# Mutating a minibinder against molybdenum cofactor guanylyltransferase

The target is a molybdenum cofactor guanylyltransferase from Actinomycetota.

Target sequence: MDRSASSLRCMGAVLAGGASARMGTDKAFIEIEGAPMVARAVGALRAAGAAPVLVVGGDRSRLSALGLDHVPDRHPGQGPLGGVITALDALDPLGGSGPDAVVTLPCDVKAPDPTSVRLVMERLAGAAGHSEAGPPADLVVPLGGGVPQWTHSGWHRSCLPRLSEAFATGVRALNEAARQLRTVEVEVPGTSWFADADRPEDLPPTTLDSGHTEEAACKTPTSRR

The site combines nonpolar residues (A51, P52, L54, A90, P93, L94) with acidic D69, D89 and D92, basic R74, and a glycine-rich loop from G95 to G98.

Starting binder, 63 residues: SDEEELAAILRRLNGDPERRERSLDVFRIWYRHHGGDPEEAARMSDEDFLELLARYLLSREQQ

The binder meets this surface mainly with helix 2, assisted by helix 4. All mutations are in the binder, and each variant is compared with the working design, meaning the best so far. The structures and the direction of every binding change are computed, and none has been checked experimentally.

## R19S and W30Y

This pair is predicted to be neutral and is not kept. Serine gives up the salt bridge to target D92, while tyrosine preserves tryptophan's contact with target L94 and also meets P52. The effects may be small or may cancel.

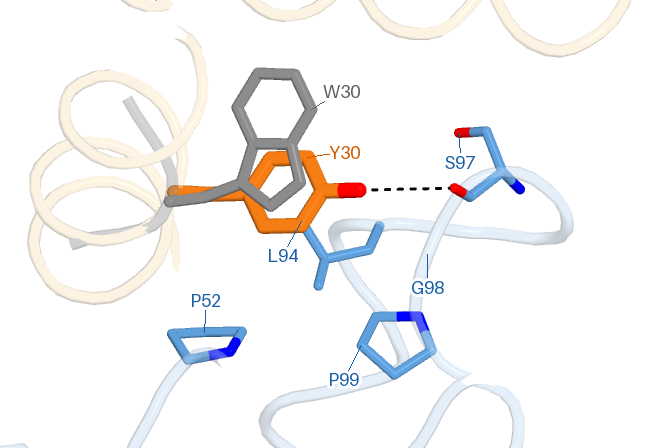
W30Y near target P52, L94 and P99, with the old side chain gray, the new one orange and target residues blue. These views use one predicted model apiece and draw its polar contacts as dashes; the text goes by what most predictions agree on, which may be fewer bonds.

## I29T and R60V

Computed binding goes down sharply, and the binder cannot be placed reliably. I29 normally rests against target P52, L54 and D69, and binder R60 against target S97. A smaller, polar threonine plausibly covers the nonpolar patch poorly, though either mutation could be responsible.

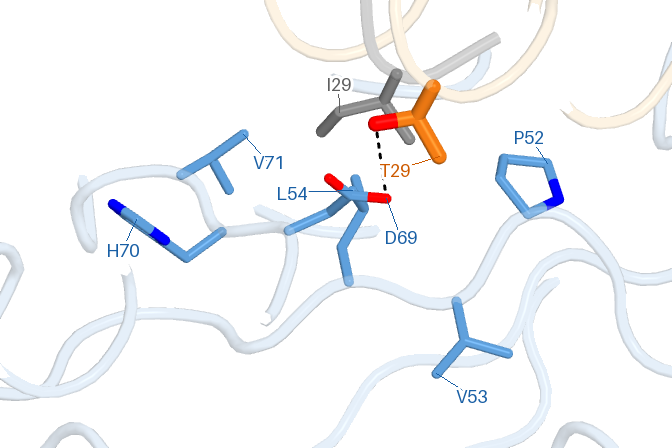
I29T beside target P52, L54 and D69.

## S23A and I29Y

The result is a large predicted loss, with no trustworthy bound structure. Tyrosine may be too bulky for isoleucine's place against target L54, but S23, which touches target P93, changes too.

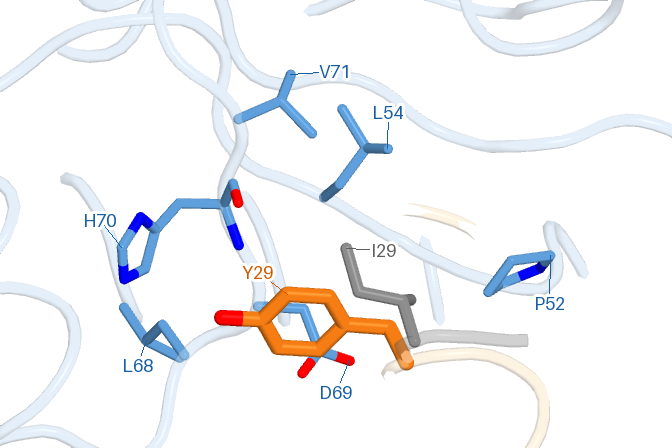
I29Y, overlaid on the earlier design's pose, near target P52, L54 and D69.

## L13Y and R32Y

This variant underperforms in silico, and its placement is uncertain. L13, in helix 1, has no consistent target contact, whereas R32 forms a salt bridge with target D69. Losing that charge pair is the simpler explanation, although Y13 could disturb the binder's fold.

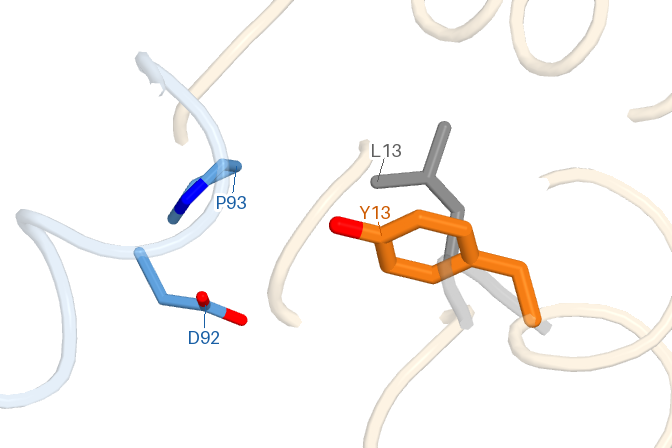
L13Y with target D92 and P93.

## R19Y

Computed binding is essentially unchanged, so the starting sequence remains the working design. A hydrogen bond to target D92 replaces the salt bridge, suggesting that position 19 does not need a positive charge.

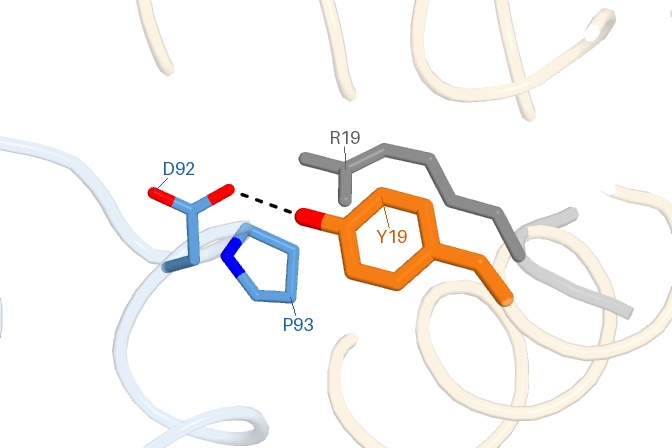
R19Y next to target D92 and P93.

## R60Q

This helix 4 mutation is predicted to stabilize the complex and is carried forward. Both side chains lie against target S97, so the contacts do not explain the gain. A neutral amide, able to donate and accept hydrogen bonds, may suit that glycine-rich loop better than arginine.

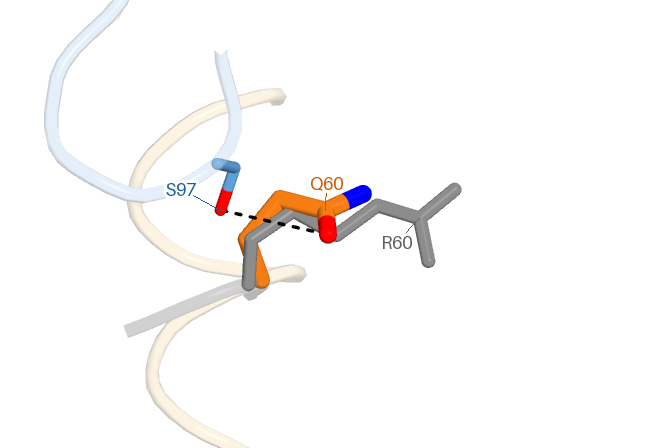
Binder R60Q beside target S97.

## R19Y and H33Q

Computed binding goes up, and both mutations join the working design. H33 sits against target A51 and P52; Q33 keeps the P52 contact and adds hydrogen bonds to target D69 and the V53 backbone. Y19 touches and hydrogen-bonds to target D92 in place of the salt bridge.

Nearby packing shifts too: binder R22 and V26 pick up target D89 and P93, while I29 and W30 lose target P52 and G98. Since R19Y alone is neutral in the starting design, glutamine's new hydrogen bonds are the likelier source of the gain.

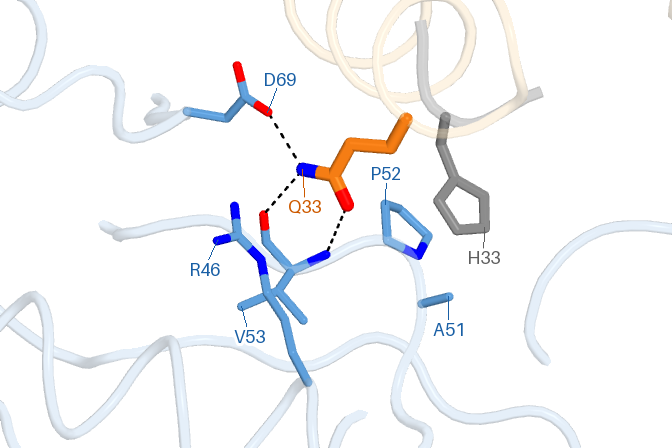
H33Q among target A51, P52, V53 and D69.

## Y19V and Q33R

Together these are predicted to be strongly deleterious. V19 loses contact with target D92. R33 makes a salt bridge with target D69, but gives up the V53 backbone bond and P52 packing, and brings its charge close to target R46. The new salt bridge apparently cannot offset the combined costs.

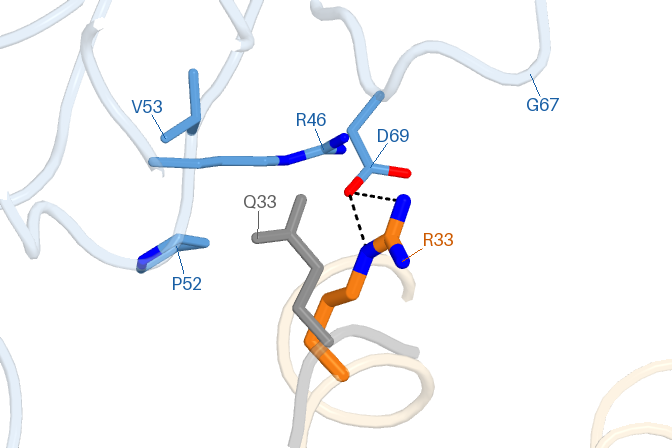
Q33R with target R46, V53 and D69.

## Y56F

The prediction is neutral, and tyrosine stays. In helix 4, Y56 leans on target L94 and hydrogen-bonds to its backbone. Phenylalanine keeps only the packing, so the hydroxyl looks dispensable.

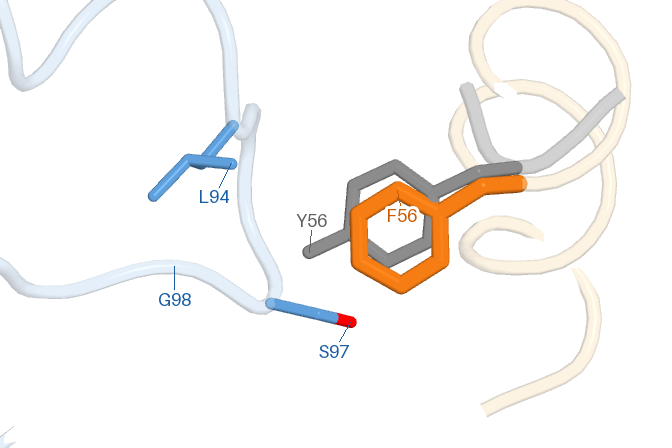
Y56F near target L94, S97 and G98.

## E18D and W30Y

This variant outperforms the working design in silico and replaces it. The shorter D18 retains the salt bridge to target R74. Y30 still covers target P52 and L94 but lacks tryptophan's contact with P99. Binder H34 now reaches target A51, while R22 and V26 release target D89 and P93.

Smaller side chains may let the helix settle more comfortably, but the contacts offer no clear cause, and neither mutation is tested alone.

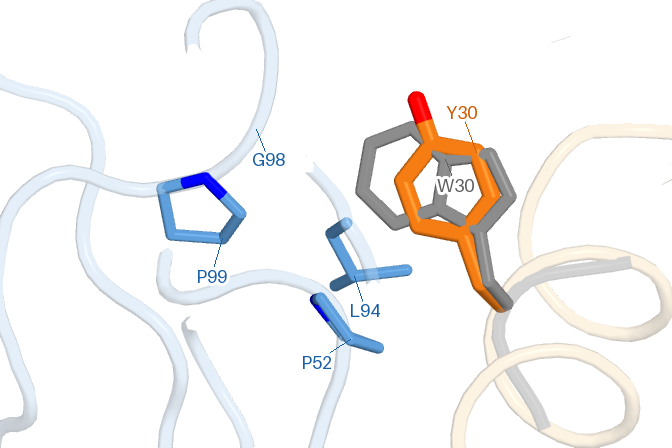
W30Y against target P52, L94 and P99.

## A8E and M44G

A large predicted loss follows, with no dependable binding geometry. Neither A8 in helix 1 nor M44 in a loop has a steady target contact, so the cause may lie within the binder. Glycine removes side-chain packing and adds flexibility, while glutamate adds bulk and charge.

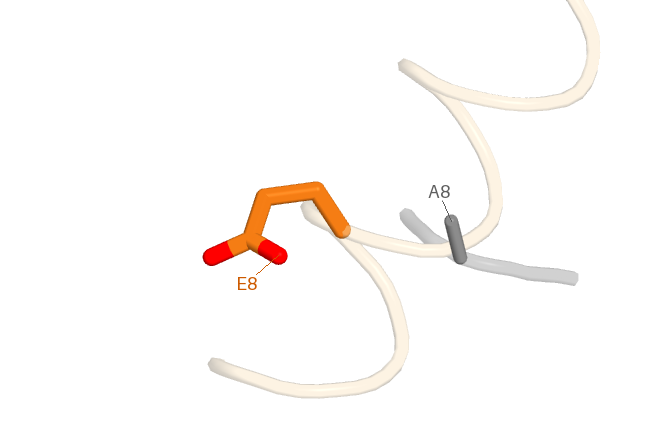
A8E, with no target residue close enough to draw.

## Q62K

Computed binding holds level, and the mutation is dropped. Neither glutamine nor lysine engages the target from this spot at the end of helix 4.

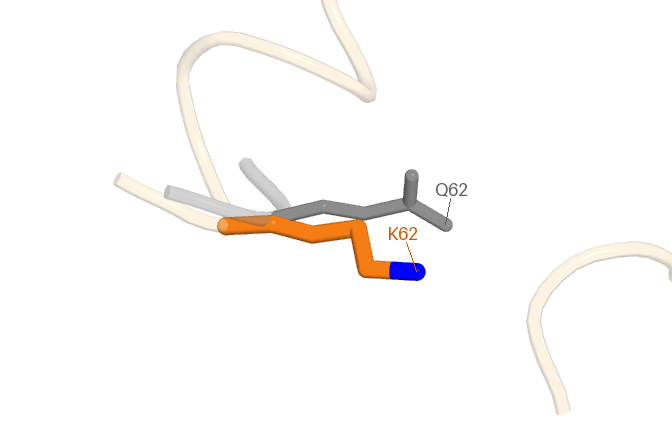
Q62K, with no target residue within drawing range.

## R22K and I29H

The pair is predicted to destabilize the complex severely, leaving the binder's position unresolved. In the working design, R22 lies along target R74, and I29 against target L54 and D69. Lysine keeps the charge but lacks arginine's flat guanidinium group, and histidine puts a polar ring in an aliphatic position. Either could hurt, though every variant that replaces I29 fares badly.

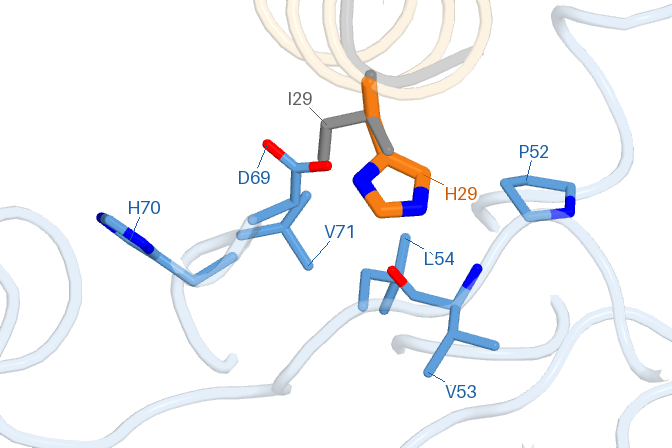
I29H, superimposed on the earlier design's pose, near target P52, L54 and D69.

## Y56W and Q62K

There is no appreciable predicted change, so neither is kept. W56 trades the backbone hydrogen bond to target L94 for contact with target S97, while still resting on L94. K62 again finds no partner.

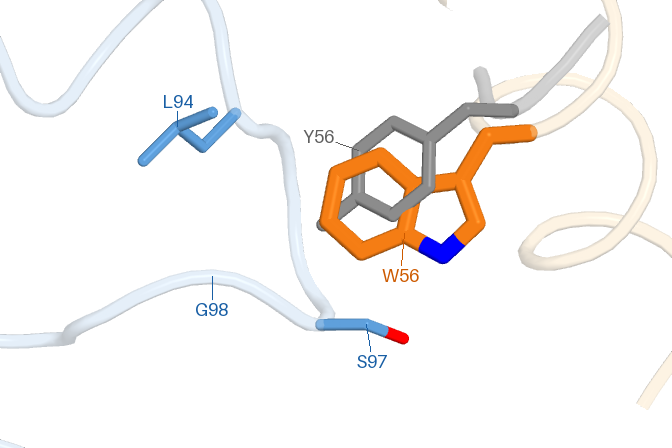
Y56W beside target L94 and S97.

## D18L and R22E

Computed binding goes down. Binder R22 sits close to the like-charged target R74, and E22 turns that pairing into a salt bridge while keeping the packing. L18, however, loses the existing bridge to R74. The acid may be better placed at 18, or arginine may contribute more at 22 than its charge suggests.

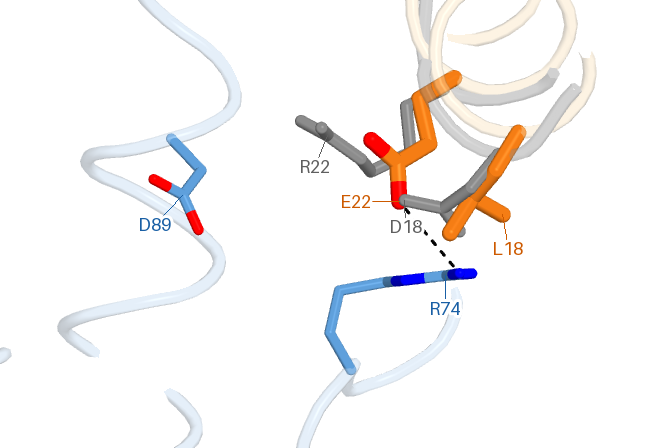
R22E and D18L with target R74 and D89.

## R22Q

This single mutation is predicted to be deleterious. Q22 removes the like-charge pairing, touches target R74 and D89, and hydrogen-bonds to the target T86 backbone. Yet binder D18 loses its salt bridge to R74. That loss is shared with the previous variant, suggesting that the bridge matters and that R22 helps support it.

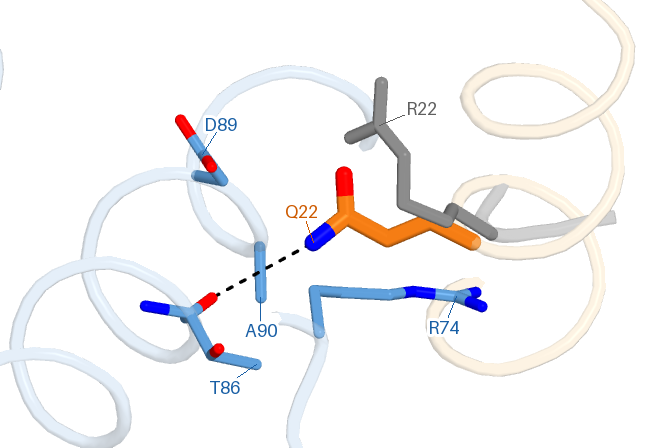
R22Q among target R74, T86 and D89.

## Y19S and D25T

The variant underperforms badly in silico. S19 loses the hydrogen bond to target D92. Position 25 only grazes the target, at V71 and P72 before and H70 and V71 after, and binder R22 gains contact with target D89. These modest changes do not account for so large a drop, particularly as serine at 19 is tolerated alongside W30Y in the starting design.

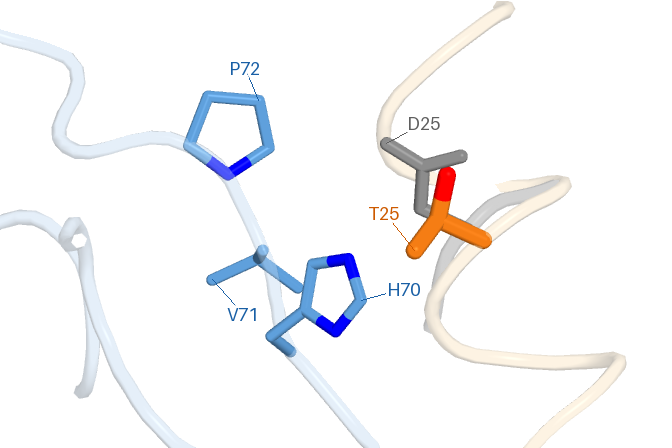
D25T near target H70, V71 and P72.

## L24V and Y56W

The combination is predicted to be neutral, and the working design stands. Position 24, in helix 2, makes no lasting target contact with either side chain. W56 again swaps the backbone hydrogen bond for contact with target S97 while staying on L94.

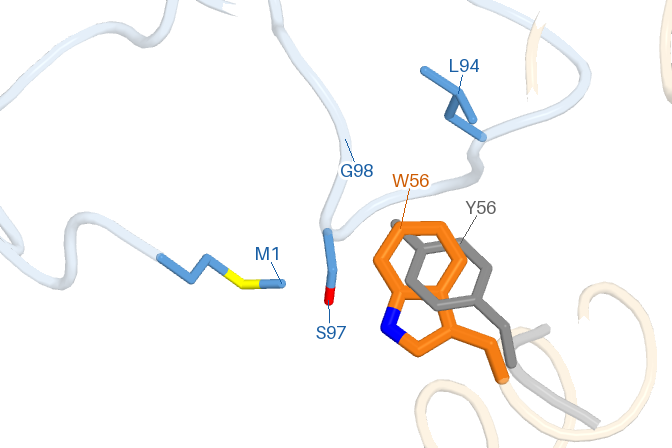
Y56W with target L94, S97 and G98.

## The final design

The best design carries E18D, R19Y, W30Y, H33Q and R60Q. It far outperforms the start in silico, and its interface is modelled with confidence. In this model, Q60 also hydrogen-bonds to the backbone of target G96 and S97.

Final sequence: SDEEELAAILRRLNGDPDYRERSLDVFRIYYRQHGGDPEEAARMSDEDFLELLARYLLSQEQQ

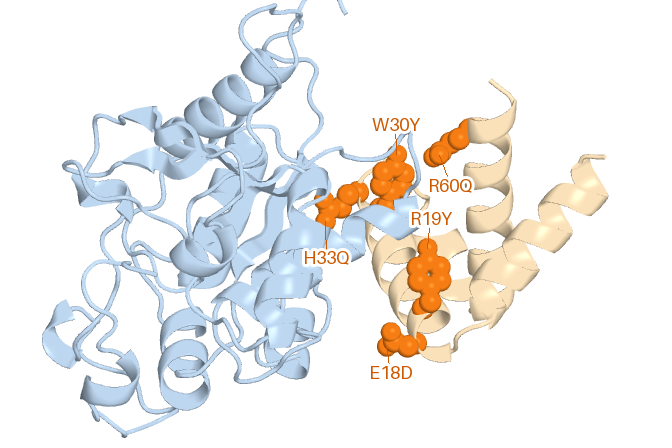
The final complex, with the target pale blue, the binder pale orange and side chains that differ from the start as orange spheres.

## What this target wants

The predictions favor a helix with a largely nonpolar centre: V26 on target A90 and L94, I29 on target L54, and an aromatic residue at 30 across target P52 and L94. Binder S23 and H34 extend the packing to target P93 and A51.

Around that centre, they favor glutamines at 33 and 60 that bond to target backbone, R32 paired with target D69, and an acid at 18 paired with target R74, with R22 alongside. Position 19 can meet target D92 with tyrosine or arginine, and position 56 accepts tyrosine, phenylalanine or tryptophan against target L94.

The predictions argue against replacing R22 simply to relieve a like-charge contact. On the weaker evidence of paired mutations, they also disfavor polar or bulky residues at 29, arginine at 33 near target R46, losing R32 or D25, and shrinking Y19. Positions away from the interface, such as A8 and M44, should not be assumed free to change.